# Reading a minibinder interface on excinuclease ABC subunit B

The surface our binder covers is a patch of strands, loops and a short helical stretch on excinuclease ABC subunit B from Rhodobacterales. All structures here are computer models, and each effect on binding is predicted from them rather than measured.

Target sequence: MRPLIALLLLTAPAQAWDFTPTPICTILNDTPDLSVRVTYDPAQPEPYAITLTRPEPWPVADTFGLRFDGSAGLTIGTGRHQLSPDRRTLTVSDTGFGNVLDGLAFNGMATALAGDTAIPFDLTGARPAVEAFRACGEVPSA

Starting binder, 64 residues: MIKYPENMIIYFFDGSDDRYVEVKKLDDNDRYELKDFLTGKTYIVDYKEAEKMIKEIDEEYRKR

A model of the two together, with the target as the first chain:
Amino acid sequence: MRPLIALLLLTAPAQAWDFTPTPICTILNDTPDLSVRVTYDPAQPEPYAITLTRPEPWPVADTFGLRFDGSAGLTIGTGRHQLSPDRRTLTVSDTGFGNVLDGLAFNGMATALAGDTAIPFDLTGARPAVEAFRACGEVPSA
Amino acid sequence: MIKYPENMIIYFFDGSDDRYVEVKKLDDNDRYELKDFLTGKTYIVDYKEAEKMIKEIDEEYRKR
């Protein structure tokens, strides 16, 4: 009986990277520890944004970073991140997200870094959502 | 916290691959060499000052 439970755990990872084109192009991933959103809103002066929501408040820190680990590893940083009033949601917006999208598409793991807080999240399955996101941003249907 | 025990290159969220900062841990006494690729300038700083400089450099890149 116990080997059957272990096989279930091996065959059904708990992650789901999804994409929705409406109301704006959005990549999304929700786990109990972290919810990730990447959006493209051409109506904004900085149309690309990533939001990271967790059940515990992010610390106030001068920088925020994403470290991508995998075949195309890189580290991306900023001092322009913003926290929601309850500090559970961290947002970065910018004029381009090419390195963020490459990080998500070509690596197996990412770590969100702020102060002493490091939150890993699994990128398995993210590439199709990133490909749809890039295609959505190029199509003038939004 | 962005901790890297060795040479680390930090890109910014704007997606440019030629706008970055190199951070090199010099020793265990909270000393880092920070090199701004855009200006070519280098600085010897502690971690708190490195964070502050990265924030300032990010804001300067955003104006472009």
């Amino acid at each position: 009986m116990r080997p059957l439970i272990a096989l279930l755990l091996l065959t059904a990872p708990a992650q789901a990277w999804d994409f929705t084109p409406t109301p704006i192009c959005t990549i999304l991933n929700d786990t109990p520890d972290l919810s990730v959103r990447v959006t493209y809103d051409p109506a904004q002066p900085e149309p690309y944004a990533i939001t990271l929501t967790r059940p515990e408040p992010w610390p106030v820190a001068d920088t925020f970073g994403l470290r991508f680990d995998g075949s195309a590893g890189l580290t991306i940083g900023t001092g322009r991140h913003q926290l929601s009033p309850d500090r559970r949601t961290l947002t970065v917006s910018d004029t381009g997200f090419g390195n963020v999208l490459d990080g998500l598409a070509f690596n197996g793991m990412a770590t969100a870094l702020a102060g002493d807080t490091a939150i890993p999240f699994d990128l398995t399955g993210a590439r199709p959502a990133v490909e749809a996101f890039r295609a959505c941003g190029e199509v003038p249907s939004a | 916290m962005i901790k890297y025990p060795e040479n680390m290159i930090i890109y910014f969220f704007d997606g440019s691959d030629d706008r970055y900062v190199e951070v090199k841990k010099l020793d265990d006494n909270d000393r880092y060499e920070l090199k701004d690729f855009l200006t070519g300038k280098t600085y010897i700083v502690d971690y708190k000052e490195a964070e502050k400089m990265i924030k300032e450099i990010d804001e300067e890149y955003r104006k472009r």

Each candidate is compared with the baseline, the best design so far. Residues are the binder's unless marked as the target's.

## Candidate 1

Loop residue F13 nestles among target F64, L66, I76, V92, F97 and V100. Helical E51 hydrogen-bonds to target T63, and M1 grazes target G115. Do M1→L, F13→M and E51→M make a better binder?

Result: No, a poorer one is predicted. M13 gains backbone bonds but misses target F64 and L66, M51 loses the hydrogen bonds, and L1 has no steady contact. An underfilled pocket and lost polar bonds may both contribute.

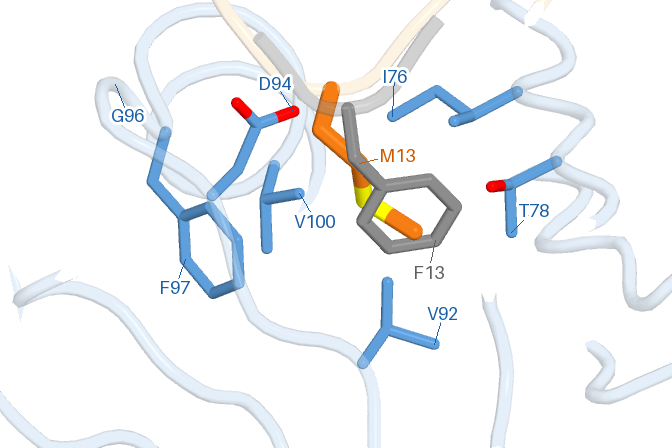
F13→M beside target I76, V92, F97 and V100, with the old side chain gray, the new one orange and the target blue. Dashes in these pictures mark polar contacts in a single prediction; some don't hold up in repeat predictions, and the text doesn't count them.

## Candidate 2

I2, in the N-terminal loop, rests against target L113. Does I2→A help or hurt?

Result: It is predicted to help, and becomes the baseline. A2 forms a backbone hydrogen bond with target G115. Removing the branched side chain may let the backbone approach.

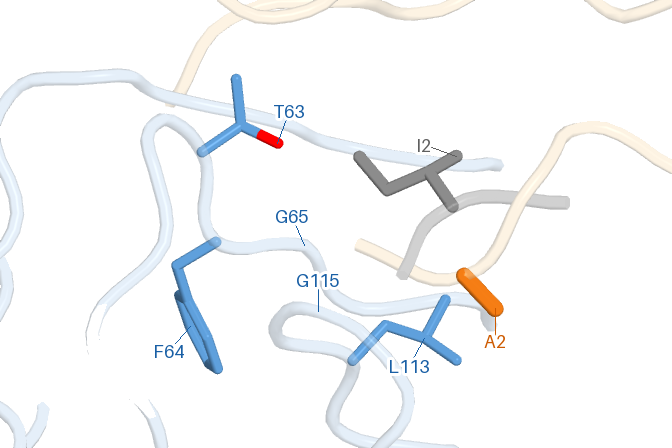
I2→A near target L113 and G115.

## Candidate 3

F13 occupies the hydrophobic pocket, while helical K48 has no steady contact. Is F13→H with K48→E an upgrade?

Result: No, the prediction is a large downgrade. The binder shifts, H13 only brushes target D94 and T95, and E48 remains uninvolved. Polar histidine probably suits the greasy pocket badly, though the charge reversal could also matter.

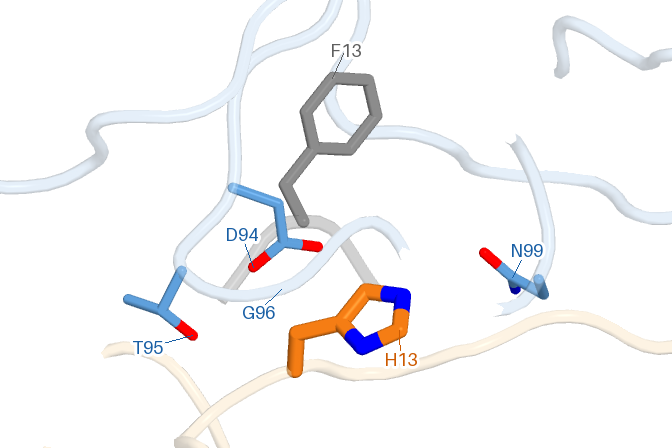
F13→H near target D94, T95 and N99, with the designs superposed.

## Candidate 4

I9, on the first strand, grazes target T75. Helical D58 hydrogen-bonds to target T78 and G79 and forms a salt bridge with target R80. Do I9→T and D58→E strengthen, weaken or preserve binding?

Result: They strengthen it, by this estimate, and both enter the baseline. T9 still grazes the target, while E58 keeps the hydrogen bonds but loses the salt bridge. The contacts do not explain the gain.

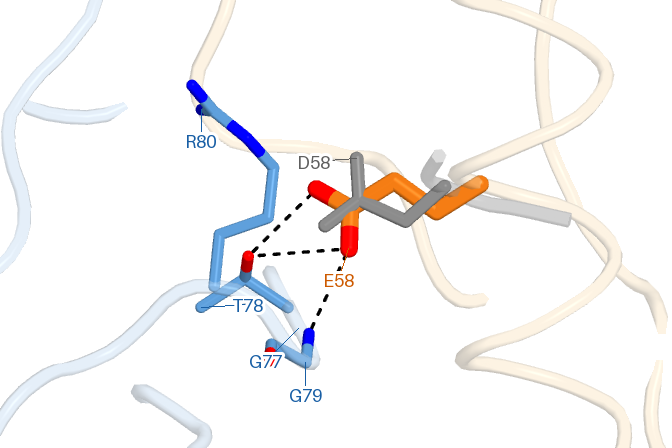
D58→E beside target T78, G79 and R80.

## Candidate 5

Loop residue Y4 has no steady contact, I10 lightly touches target T75 through G77, and E51 bonds to target T63 beside target D62. Do Y4→L, I10→Q and E51→K make the binder stick better?

Result: No, predicted binding is far worse, and no reliable placement emerges. Lysine cannot accept hydrogen bonds as glutamate does, but any of these edits could be responsible.

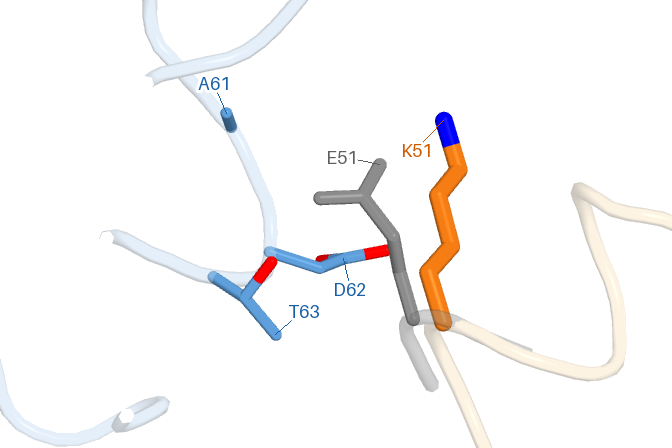
E51→K near target D62 and T63, with the designs superposed.

## Candidate 6

Loop residue G15 skims target G96 and N99, helical K52 skims target D62, and E58 bonds to target T78 and G79. Do G15→F, K52→F and E58→P tighten or loosen the grip?

Result: They loosen it greatly in the prediction, leaving the binder's position uncertain. Proline may disrupt the helix, and replacing flexible glycine may strain the loop.

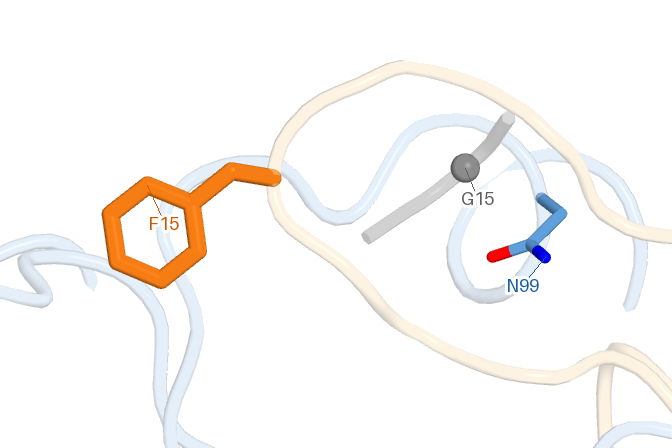
G15→F near target N99, with the designs superposed.

## Candidate 7

On the helix, I54 leans on target T63 and E58 bonds to target T78 and G79. Do I54→L and E58→L give a better binder?

Result: No, it is predicted to be poorer. L54 keeps its contact, while L58 lies against target G77 and T78 without hydrogen bonding. This polar edge probably prefers a side chain that accepts hydrogen bonds.

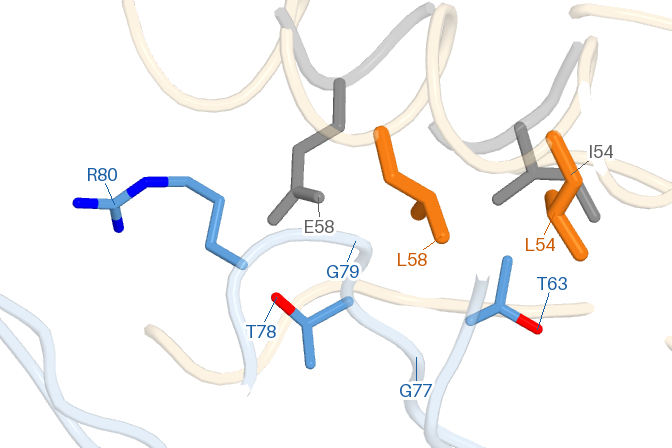
I54→L and E58→L beside target T63, T78, G79 and R80.

## Candidate 8

In the current baseline, A2 only brushes target G115 and D116. Strand residues N7 and E33 have no steady contact. Do A2→K, N7→E and E33→R help or hurt?

Result: Neither, by prediction, so the baseline stays. K2 gains packing and a backbone hydrogen bond with target D116, the other two remain uninvolved, and E51 loses its bond to the backbone of target T63. These changes may cancel, and position 2 apparently has room for a long side chain.

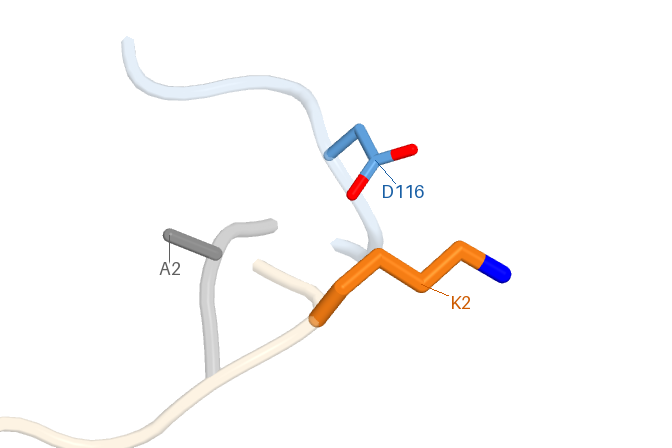
A2→K beside target D116, with the designs superposed.

## Candidate 9

Helical Y47 makes only glancing contact with target G115. Is Y47→I an upgrade?

Result: No, a predicted downgrade. I47 has no steady contact, and E51 loses both its packing on target T63 and its bond to that residue's backbone. The tyrosine may help position the helix.

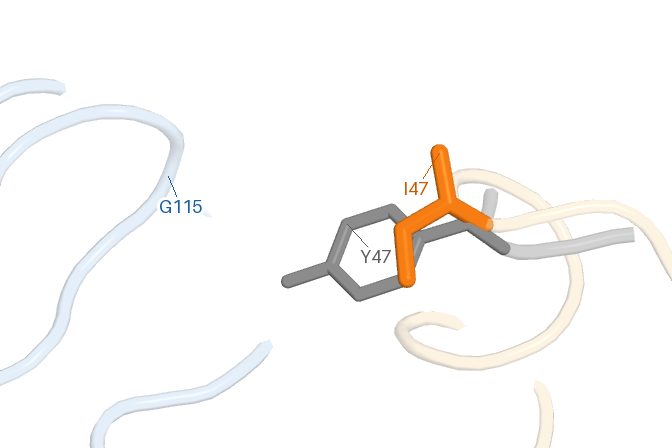
Y47→I near target G115.

## Candidate 10

Loop residue D14 has a backbone hydrogen bond with target D94. On the helix, K55 meets target G79, and R62 pairs with target D94 while lying near the like-charged target R80. Do D14→L, K55→N and R62→E strengthen, weaken or preserve binding?

Result: They weaken it sharply, by this estimate. E62 and E58 form salt bridges with target R80, but L14 merely packs on target D94, N55 barely reaches the surface, and I54 leaves target T63. The new charge pairs apparently cannot repay these losses.

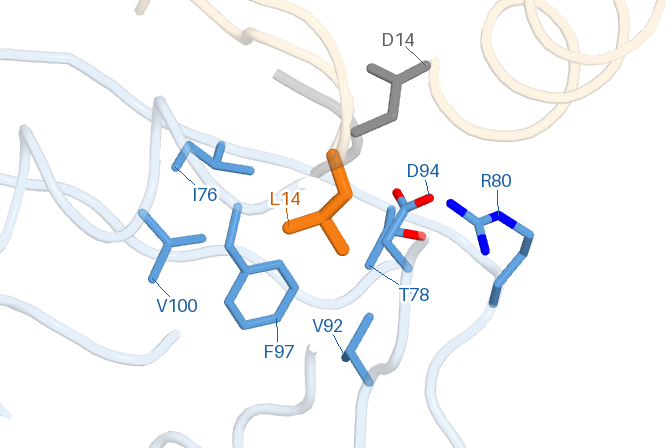
D14→L near target R80, D94 and F97.

## Candidate 11

F12 has a backbone hydrogen bond with target N99, and neighboring F13 fills the pocket. Do F12→N and F13→W make the binder stick better?

Result: No, predicted binding is worse. N12 keeps the bond, and W13 reaches further, to target I50, while D14 loses its bond with target D94. The larger ring may displace the loop, or the loop may need F12's ring for support.

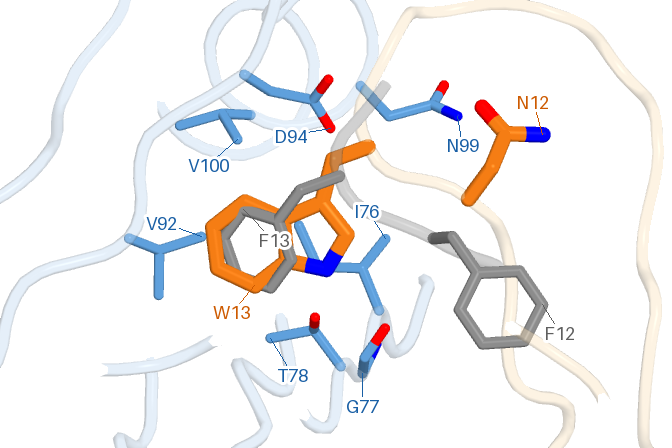
F12→N and F13→W beside target I76, V92, N99 and V100.

## Candidate 12

F12 bonds to target N99, while loop residue L38 has no steady contact. Do F12→L and L38→K tighten or loosen the grip?

Result: The modelled grip is much looser. L12 keeps the bond and K38 stays uninvolved, although D14 loses its bond with target D94. The contacts hardly explain so large a drop, which might reflect disturbed packing within the binder.

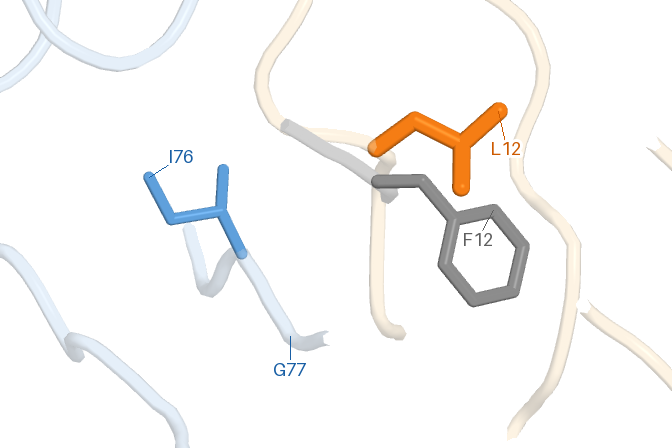
F12→L near target I76 and G77.

## Candidate 13

Again F12 bonds to target N99 and F13 sits in the pocket. Do F12→N and F13→Y make a better binder?

Result: No, a far poorer one is predicted. Y13 misses target F64 and L66, and Y11 loses its backbone pairing with target T75 and G77. Candidate 11 shares N12, so tyrosine fares worse here than tryptophan, perhaps because its hydroxyl is costly to bury.

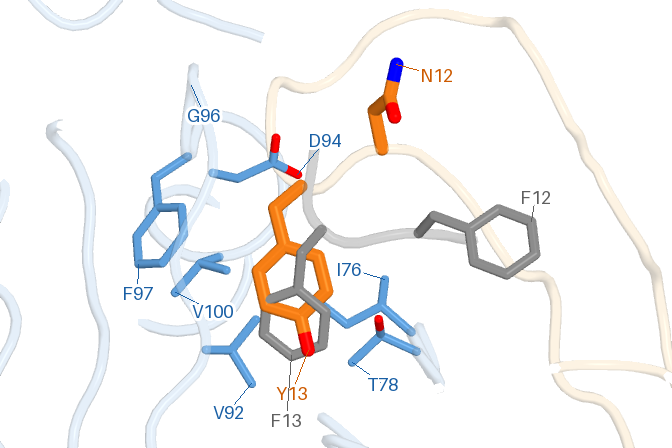
F12→N and F13→Y beside target I76, V92, F97 and V100.

## Candidate 14

T9 grazes target T75, while N7 and L38 have no steady contact. Do N7→K, T9→D and L38→I help or hurt?

Result: They are predicted to help, and all three enter the baseline. Their own contacts are unchanged, but M8, I10 and Y11 now pack on target T75, G77 and L74, respectively. Although D14 and E51 each lose a hydrogen bond, the first strand may sit more snugly. No single edit can take the credit.

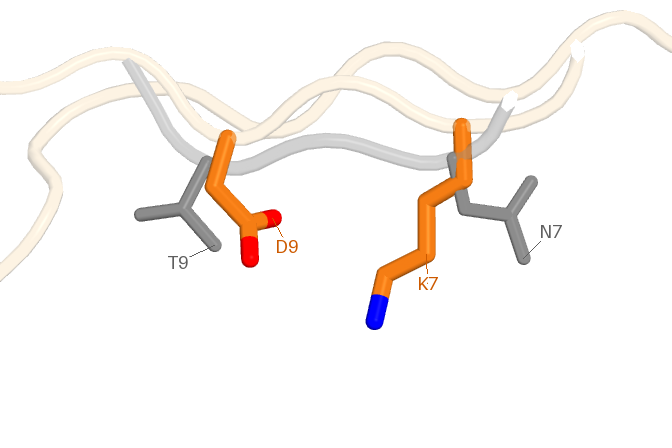
N7→K and T9→D, with no target residue close enough to draw.

## Candidate 15

D14 now rests on target G96 and has backbone bonds with target N99. K55 meets target G79, and R62 pairs with target D94. Is the combination D14→Y, K55→R and R62→E an upgrade?

Result: No, a severe predicted downgrade, with no dependable binding arrangement. As in candidate 10, a bulkier residue 14 accompanies a charge reversal at 62, and either could be harmful.

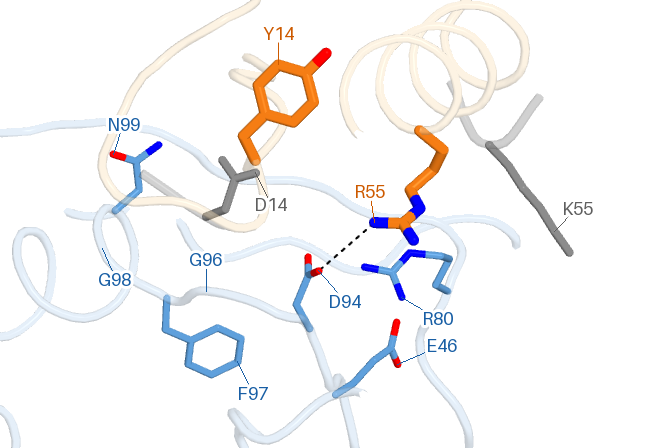
D14→Y and K55→R near target R80, D94, G96 and N99.

## Candidate 16

I10 packs on target G77, F12 bonds to target N99, and R62 pairs with target D94. Do I10→Q, F12→V and R62→Y strengthen, weaken or preserve binding?

Result: They weaken it greatly, by this estimate, and the model cannot place the binder with confidence. Poorer strand packing, a reshaped loop or the missing salt bridge could each contribute.

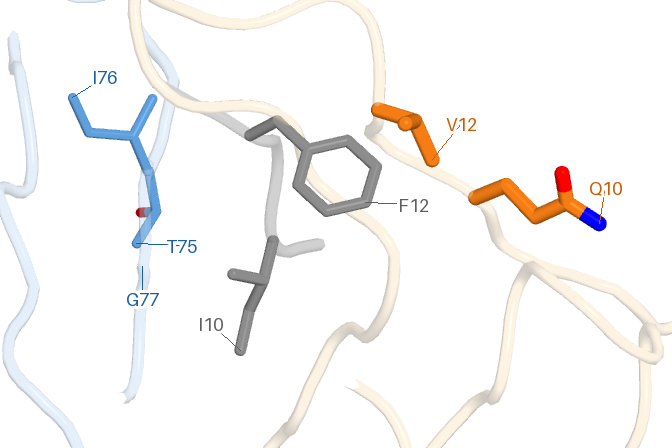
I10→Q and F12→V near target T75, I76 and G77, with the designs superposed.

## What this target wants

Candidate 14 is the best design, with a confidently modelled interface and far better predicted binding than the start. It carries I2→A, N7→K, I9→D, L38→I and D58→E.

Final binder: MAKYPEKMDIYFFDGSDDRYVEVKKLDDNDRYELKDFITGKTYIVDYKEAEKMIKEIEEEYRKR

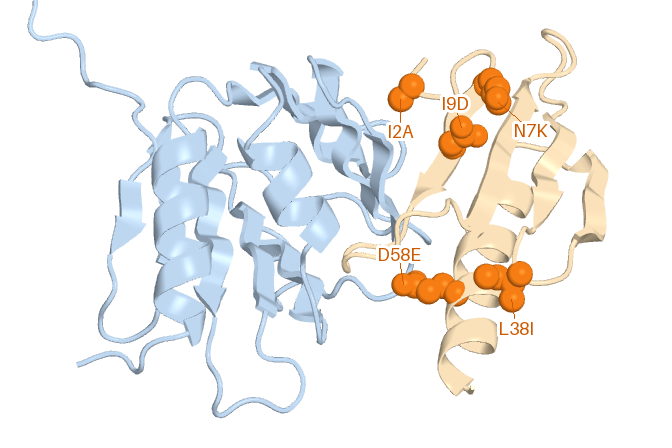
The final complex, with the target pale blue, the binder pale orange and side chains differing from the start as orange spheres.

The predictions favor phenylalanine at 13 in the hydrophobic pocket, backbone pairing of Y11 with target T75 and G77, and a loop around F12 and D14 that bonds to target N99. Along the helix, they favor hydrogen-bonding glutamates at 51 and 58, for target T63 and T78, and arginine at 62 for target D94. They also favor keeping hydrophobic I10 and aromatic Y47, while positions 2, 7 and 9 tolerate charge.

They argue against replacing F12 or F13, adding bulk at 14 or 15, putting leucine or proline at 58, and placing a charge at 38 or reversing it at 51 or 62. Most of those edits come in combinations, so their individual costs remain uncertain.